# Side-chain replacements in a minibinder against enterobactin esterase

The target is enterobactin/ferric enterobactin esterase from Enterobacterales, possibly a single domain of it.

Target sequence: MKAIAPFSDRGDRTVVAGQSFGGLSALYAGLHWPERFGCVLSQSGSYWWPHRGGQQEGVLLEKLKAGEVSAEGLRIVLEAGIREPMIMRANQALYAQLHPIKESIFWRQVDGGHDALCWRGGLMQGLIDLWQPLFHDRS

Starting binder: GPLEEFRKIREEARNLPPGLSREEKIAFLDAKLDELIAAARKEGIDTYILQFEDNGPPEEFLSEEAIEEAIARQ

Backbone model:
Amino acid sequence: MKAIAPFSDRGDRTVVAGQSFGGLSALYAGLHWPERFGCVLSQSGSYWWPHRGGQQEGVLLEKLKAGEVSAEGLRIVLEAGIREPMIMRANQALYAQLHPIKESIFWRQVDGGHDALCWRGGLMQGLIDLWQPLFHDRS
Amino acid sequence: GPLEEFRKIREEARNLPPGLSREEKIAFLDAKLDELIAAARKEGIDTYILQFEDNGPPEEFLSEEAIEEAIARQ
Repeated sequence: MKAIAPFSDRGDRTVVAGQSFGGLSALYAGLHWPERFGCVLSQSGSYWWPHRGGQQEGVLLEKLKAGEVSAEGLRIVLEAGIREPMIMRANQALYAQLHPIKESIFWRQVDGGHDALCWRGGLMQGLIDLWQPLFHDRS
Repeated sequence: GPLEEFRKIREEARNLPPGLSREEKIAFLDAKLDELIAAARKEGIDTYILQFEDNGPPEEFLSEEAIEEAIARQ
């Protein structure tokens, strides 16, 4: 069925967002299909996956370090809570790998944890942060 | 302009009515999120929130097909 193709043909105006494993999936989408998903919002992303325990880096961070995928050209908001230390550590490692590529990466540490209520607040702020550059070049 | 409208919706969300249960707070914030996404869609910005089952991400959650299916449900 090819009737489902309502996506914008402009990846820079398309945001994928998610929390926990959804955050992992959202960044995965941006990294592998940046022409379709140019903006990513990840909250409490499960970037430890699949290596629970924190000693081995997750698969997506390994791909980034190996140069198999690149965040170049993406706009990204990463958020994690101080009350989720394993998640926080994985997100900090991911941010350290990503932040050298541009001012297009926002990092946000929040006073919260792996919690659906906390995510709603950060989600709205993160979306506005991602959308804001799209309106600054109006003259 | 659009940024002012986005920020207004966020500020309304920050003014959570007192006395709401956790579920009522979530519903209130989800309604504000819907308003915000709709406002952005008027400006040509598509936003998709990926929600996957609670089993963790098997390889099919990390595939183009799974992502497209999650988006198509919206």

All structures and outcomes here are computed predictions of the interface, not measurements.

## The loops and the helix ends

Trial 1 makes F61A in a binder loop, where Phe61 hydrogen-bonds through its backbone to target Ser25. The modelled interaction is about unchanged, so the starting design remains the reference, the best so far. Ala61 has no steady contact, and binder Leu62 loses target Leu24 and its hydrogen bond to Tyr28. These contacts seem dispensable here.

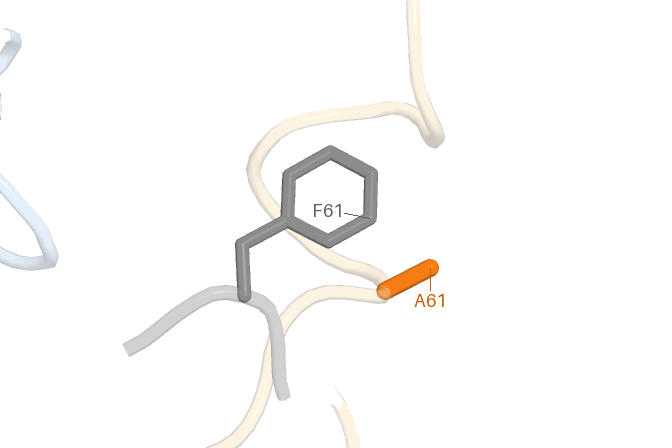
F61A, with the old binder laid onto the new pose and no target residue near enough to draw; close-ups show old side chains gray, new ones orange and target residues blue. Throughout, dashed lines are the polar contacts of just the one model drawn; the text goes by what most predictions agree on, which may be fewer bonds.

Trial 2 pairs L16P, at a loop position without steady contacts, with I45V, where isoleucine rests against target Arg13, Trp131, Leu134 and Phe135. The calculation shows no preference. Pro16 makes no contact either, while the shorter Val45 keeps all but Leu134, apparently enough.

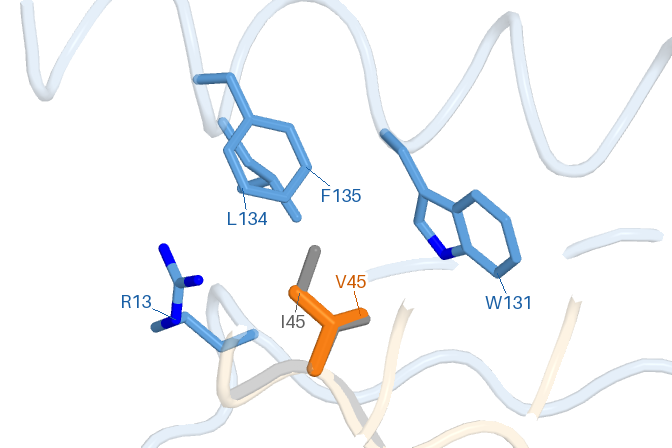
I45V with target Arg13, Trp131, Leu134 and Phe135.

Trial 3 again replaces Ile45 on that patch, combining I45V with D54E at a loop position lacking steady contact. Predicted binding holds level. Glu54 finds no partner, and Val45 now reaches Leu134 too, so its earlier loss may reflect a small difference in pose.

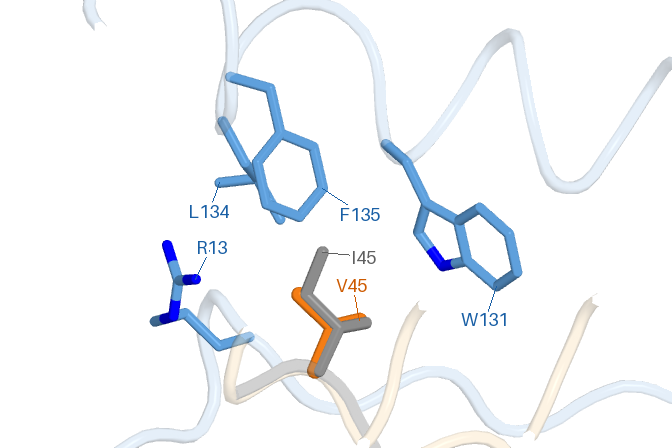
I45V beside target Arg13, Trp131, Leu134 and Phe135.

Trial 4 tests I71M in the binder's third helix, where Ile71 lies against target Phe37. There is no predicted gain or loss. Methionine, also hydrophobic, covers the same ring, though binder Ile67 slips off it.

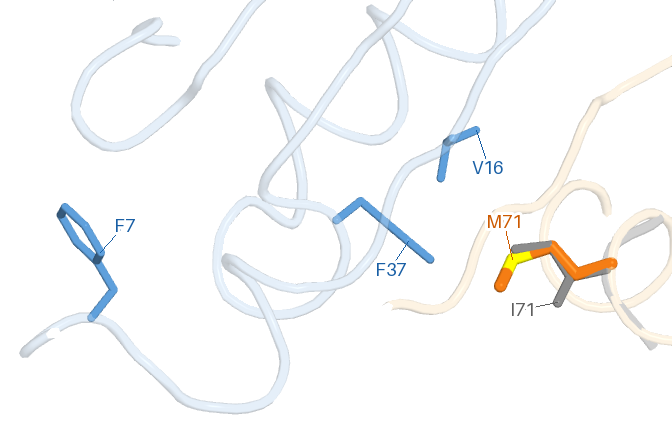
I71M with target Phe7, Val16 and Phe37.

Trial 5 combines R7Y and L62A. Binder Arg7 hydrogen-bonds to target Gln132, while Leu62 contacts target Leu24, Tyr28 and Trp49. The pair is expected neither to help nor to hurt. Tyr7 preserves the hydrogen bond and adds target Ile128; Ala62 retains only Tyr28, suggesting that leucine's wider reach is not essential.

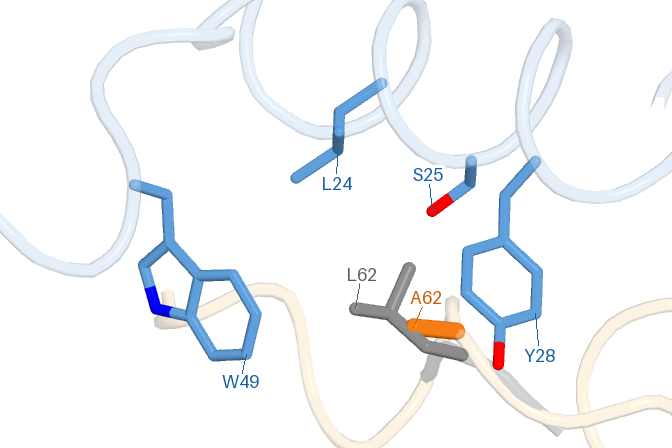
L62A with target Leu24, Ser25, Tyr28 and Trp49.

## The strand and its surroundings

Trial 6 introduces D46R in the binder's strand, where Asp46 pairs backbone to backbone with target Arg13 and Val15. The modelled interaction stays much the same. Arg46 keeps the pairing and adds a salt bridge to target Asp9, while binder Gly44 loses its bond to Arg13. Main-chain pairing probably explains why reversing the charge is tolerated.

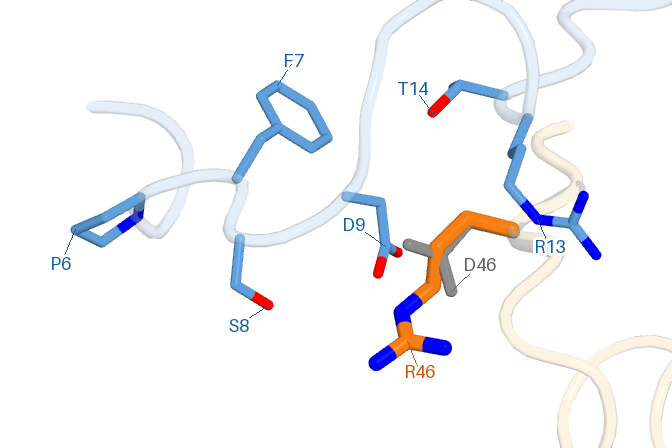
D46R with target Pro6, Phe7, Ser8, Asp9, Arg13 and Thr14.

Trial 7, D30Y, replaces a second-helix aspartate that forms a salt bridge with target Arg120. The calculation is indifferent. Tyr30 has no steady contact, so the bridge may contribute little, as is common when water competes for the charges.

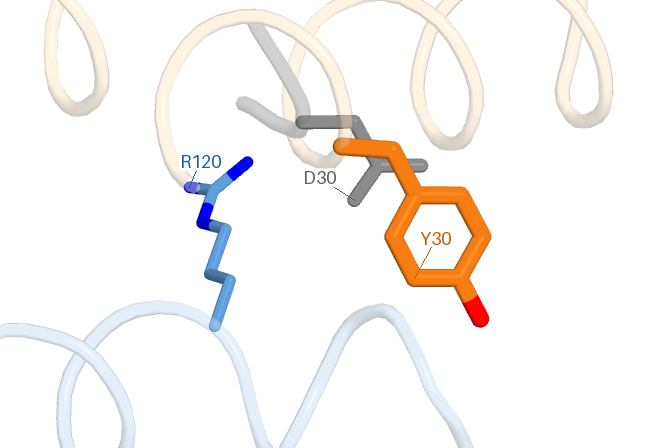
D30Y with target Arg120.

Trial 8 makes I49H and S63F. Binder Ile49 only grazes target Ala17, Gln19 and Leu123, and Ser63 brushes target Tyr28 and Trp33. No net change is predicted. His49 hydrogen-bonds to Gln19 and meets Leu123, and Phe63 settles against target Leu24, Tyr28 and Trp49. Binder residues 61 and 62 lose contacts, however, perhaps offsetting these additions.

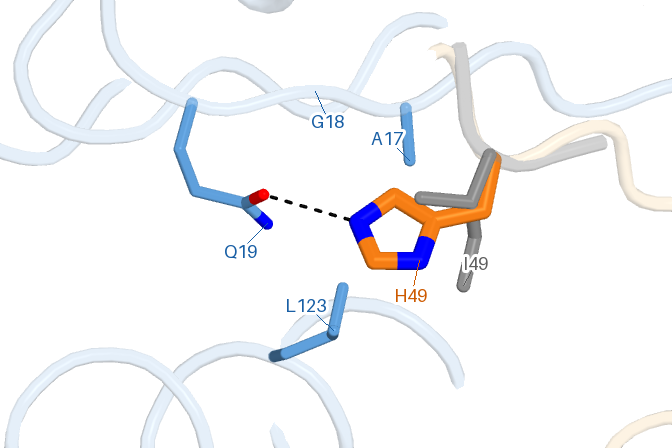
I49H with target Ala17, Gly18, Gln19 and Leu123.

Trial 9 joins I45Y, on the target's Arg13, Trp131, Leu134 and Phe135 patch, with P57L at a loop position without steady contact. Predicted strength hardly moves. Leu57 stays free, and Tyr45 extends to target Arg138, but binder Glu43 and Gly44 lose their backbone bonds to Arg13. The patch seems to accept several side-chain sizes.

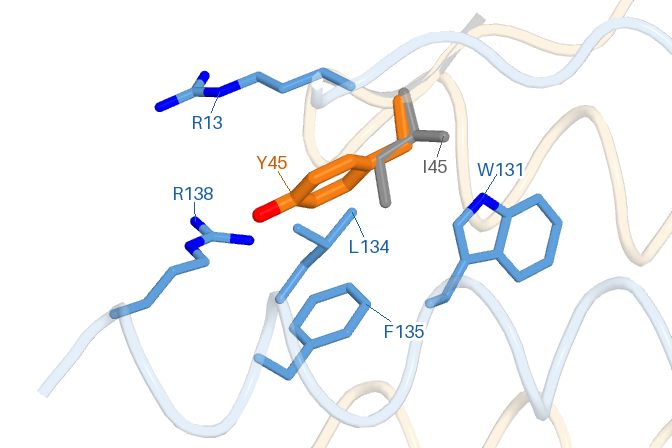
I45Y with target Arg13, Trp131, Leu134, Phe135 and Arg138.

## The helical face and the loop opposite

Trial 10 takes R7Y alone, replacing the arginine bonded to target Gln132. Again the calculation favors neither design. Tyrosine keeps that bond and leans on target Ile128, and this neutral result suggests that trial 5 hid no large cost from L62A.

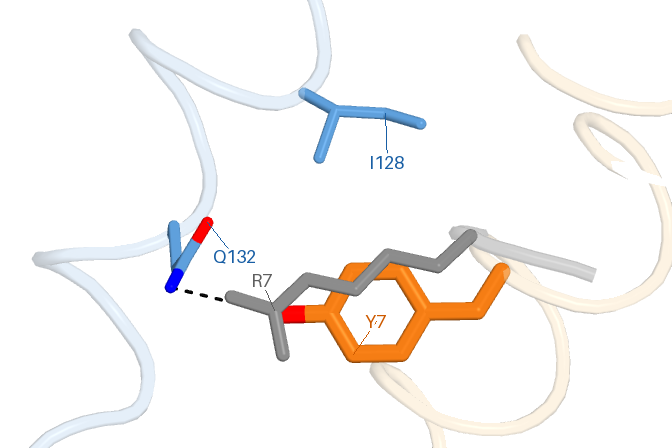
R7Y with target Ile128 and Gln132.

Trial 11 is L29N, at a binder leucine lying across target Arg120 and Met124. The modelled interaction is essentially unaffected. Polar Asn29 keeps only Arg120, and binder Leu36 loses target Ile128; the contacts do not explain why this costs so little.

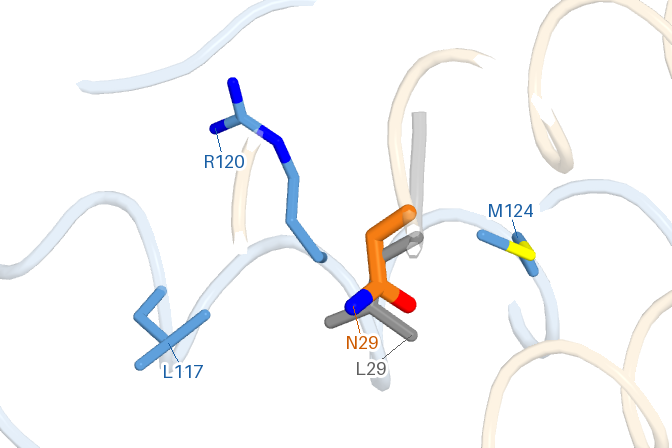
L29N with target Leu117, Arg120 and Met124.

Trial 12 applies I37F to a binder residue just within reach of target Leu127 and Trp131. It brings no predicted change, and the starting design is still the reference. Phe37 contacts Leu127 as binder Thr47 loses it, which looks like one residue taking another's place.

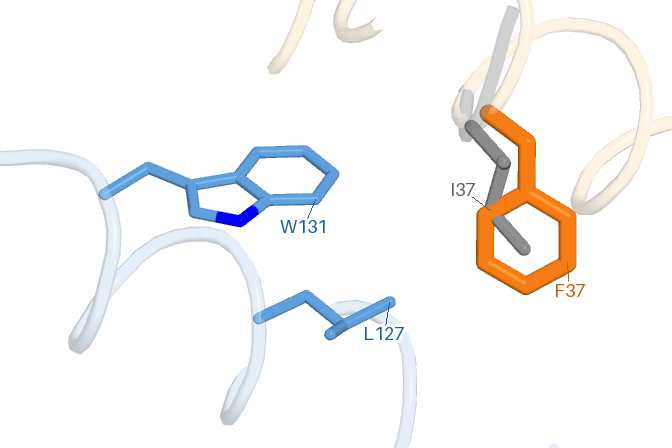
I37F with target Leu127 and Trp131.

Trial 13 combines F6I and F61H. Binder Phe6 sits on target Ile128, Trp131 and Phe135, and Phe61 has its backbone bond to target Ser25. The modelled interaction gets stronger, and this design becomes the reference. Ile6 keeps the same partners, while His61 has none. Binder Ile37 and Thr47 now touch Trp131, with Thr47 also hydrogen-bonding to it. A smaller residue 6 may let them close around the tryptophan, but this trial cannot separate the replacements.

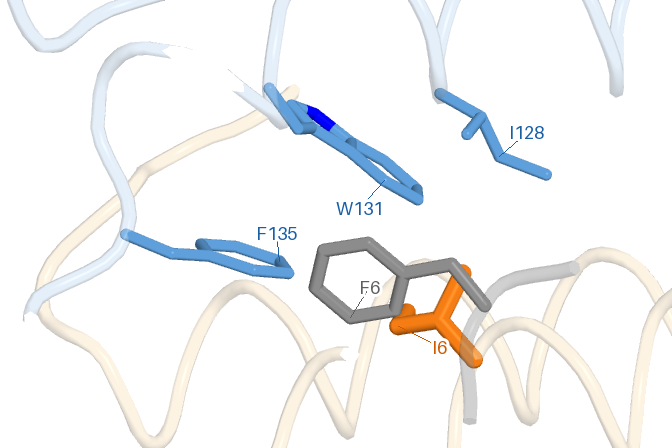
F6I with target Ile128, Trp131 and Phe135.

Trial 14 tries I6L and I26D, where binder Ile6 touches target Ile128, Trp131 and Phe135, and Ile26 touches target Leu117. The result is a predicted loss, so the reference stands. Leu6 misses Ile128, Asp26 trades Leu117 for a salt bridge with target Arg120, and binder Lys25 also leaves Leu117. Lost hydrophobic packing at either site could be responsible.

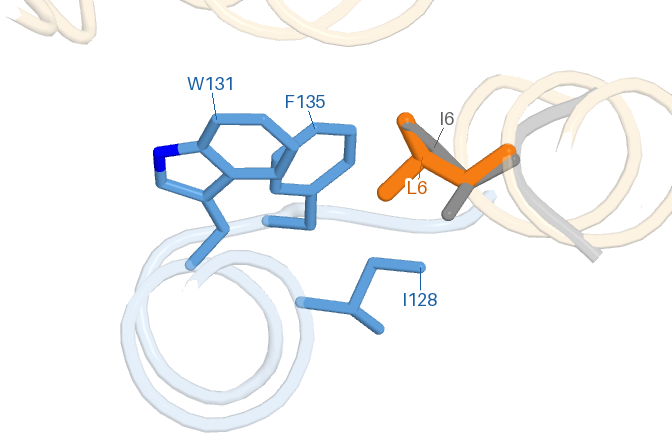
I6L with target Ile128, Trp131 and Phe135.

Trial 15, E11D, shortens a first-helix residue with no steady target contact. The calculation rates it about equal to the reference. Asp11 is likewise unengaged, which probably explains the tolerance, despite small contact shifts elsewhere.

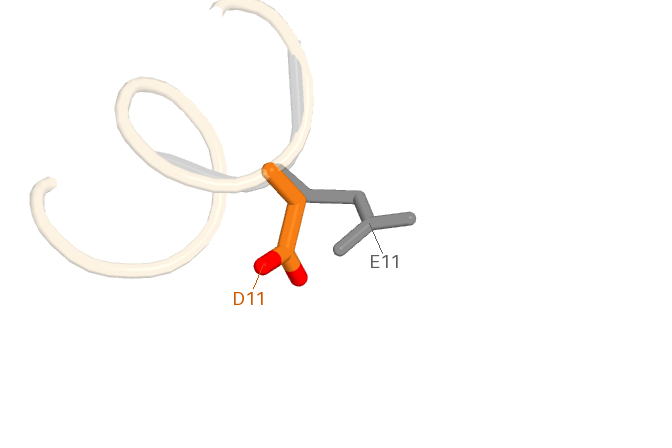
E11D, with no target residue close enough to draw.

Trial 16 makes I6F and D54E. Binder Ile6 rests on target Ile128, Trp131 and Phe135, while Asp54 skims target Phe21. This combination is disfavored by the calculation and is dropped. Glu54 has no steady contact. Phe6 keeps isoleucine's partners, but binder Ile37 leaves Trp131 and Thr47 loses its hydrogen bond there. Because D54E was tolerated in trial 3, residue 6 is the likelier cause, though it is not isolated.

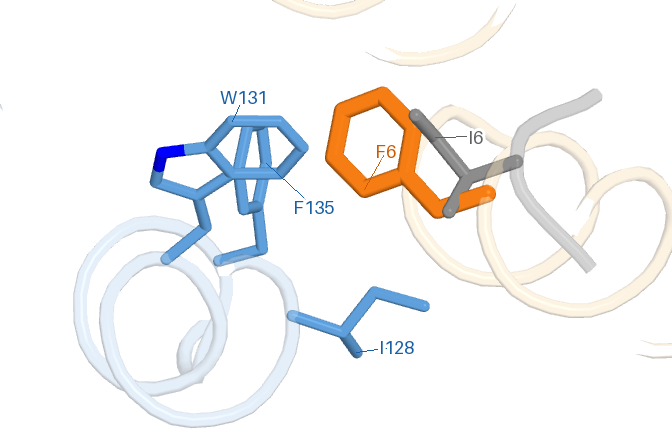
I6F with target Ile128, Trp131 and Phe135.

## The edges of the interface

Trial 17 pairs Y48W with E65D. Binder Tyr48 touches target Thr14 and Val16 and pairs with the backbone of Val15 and Ala17; Glu65 has no steady contact. Predicted binding is comparable to the reference. Asp65 stays free, and Trp48 exchanges Thr14 for target Phe7 and Phe37. The preserved backbone pairing may matter more than the choice of ring.

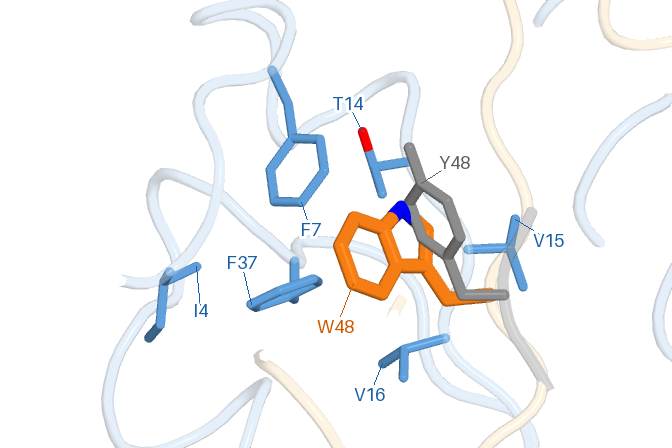
Y48W with target Ile4, Phe7, Thr14, Val15, Val16 and Phe37.

Trial 18, R22Q, replaces the binder arginine that forms a salt bridge with target Asp115. The modelled interaction gets neither stronger nor weaker. Gln22 has no steady partner, so this bridge also looks optional. Binder Ile26 loses target Leu117 too, which cautions against blaming that contact alone for trial 14.

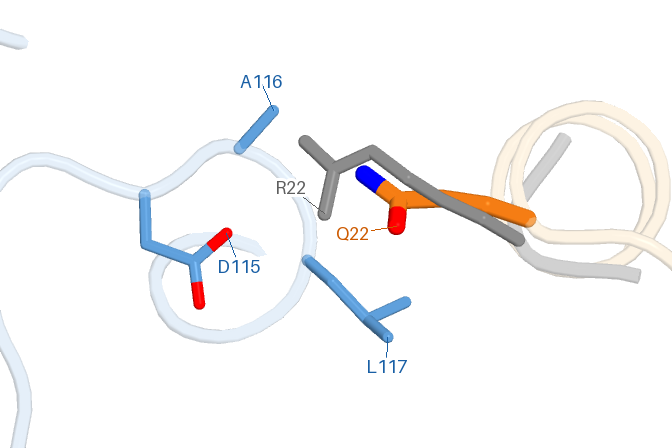
R22Q with target Asp115, Ala116 and Leu117.

Trial 19 makes H61A in the binder's loop, where His61 has no steady target contact. The calculation gives a predicted gain, and the replacement is kept. Ala61 has no contact either, but binder Glu59 now hydrogen-bonds to target Ser20 and the backbone of Phe21, and lies against Phe21. Alanine may let the loop settle differently. It was neutral against phenylalanine in trial 1, when residue 6 was also phenylalanine, so its benefit may depend on context.

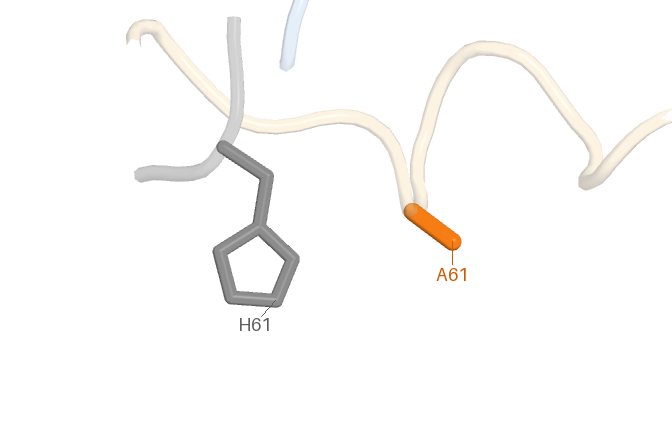
H61A, with the old binder laid onto the new pose and no target residue close enough to draw.

## The whole interface

The best design comes from trial 19 and differs from the start by F6I and F61A. Its modelled interaction is far stronger, and its interface is confidently predicted.

Final binder: GPLEEIRKIREEARNLPPGLSREEKIAFLDAKLDELIAAARKEGIDTYILQFEDNGPPEEALSEEAIEEAIARQ

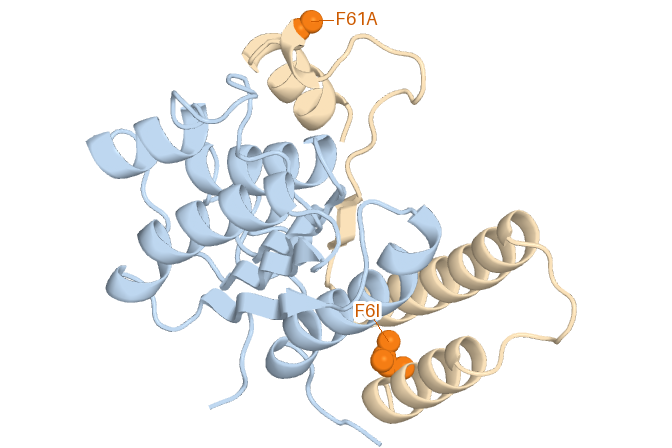
The final complex, with the target pale blue, the binder pale orange and side chains that differ from the start as orange spheres.

The predictions favor hydrophobic coverage of the target helix bearing Met124, Ile128 and Trp131, and of nearby Phe135. Isoleucine appears best among the residues tried at binder position 6, with Leu36, Ile37, Ala40, Ile45 and Thr47 surrounding Trp131 and Thr47 supplying a hydrogen bond. Binder residues 46, 48 and 50 pair with the backbone of target Arg13, Val15 and Ala17, and the side chains tried at 46 and 48 leave that pairing intact.

On the other side, the calculation prefers alanine to histidine at binder position 61. In that model, binder Glu59 bonds to target Ser20 and Ser46, while hydrophobic Phe52, Leu62, Ile67 and Ile71 cover a surface that includes target Phe21, Tyr28, Phe37 and Trp49.

The combinations to avoid are Leu6 with Asp26, and Phe6 with Glu54. Salt bridges from binder positions 22, 30 and 46 make little predicted difference, as do larger rings at 37, 45 and 48. The predictions seem to reward a close fit around target Trp131 and a well-seated binder loop more than added bulk or charge.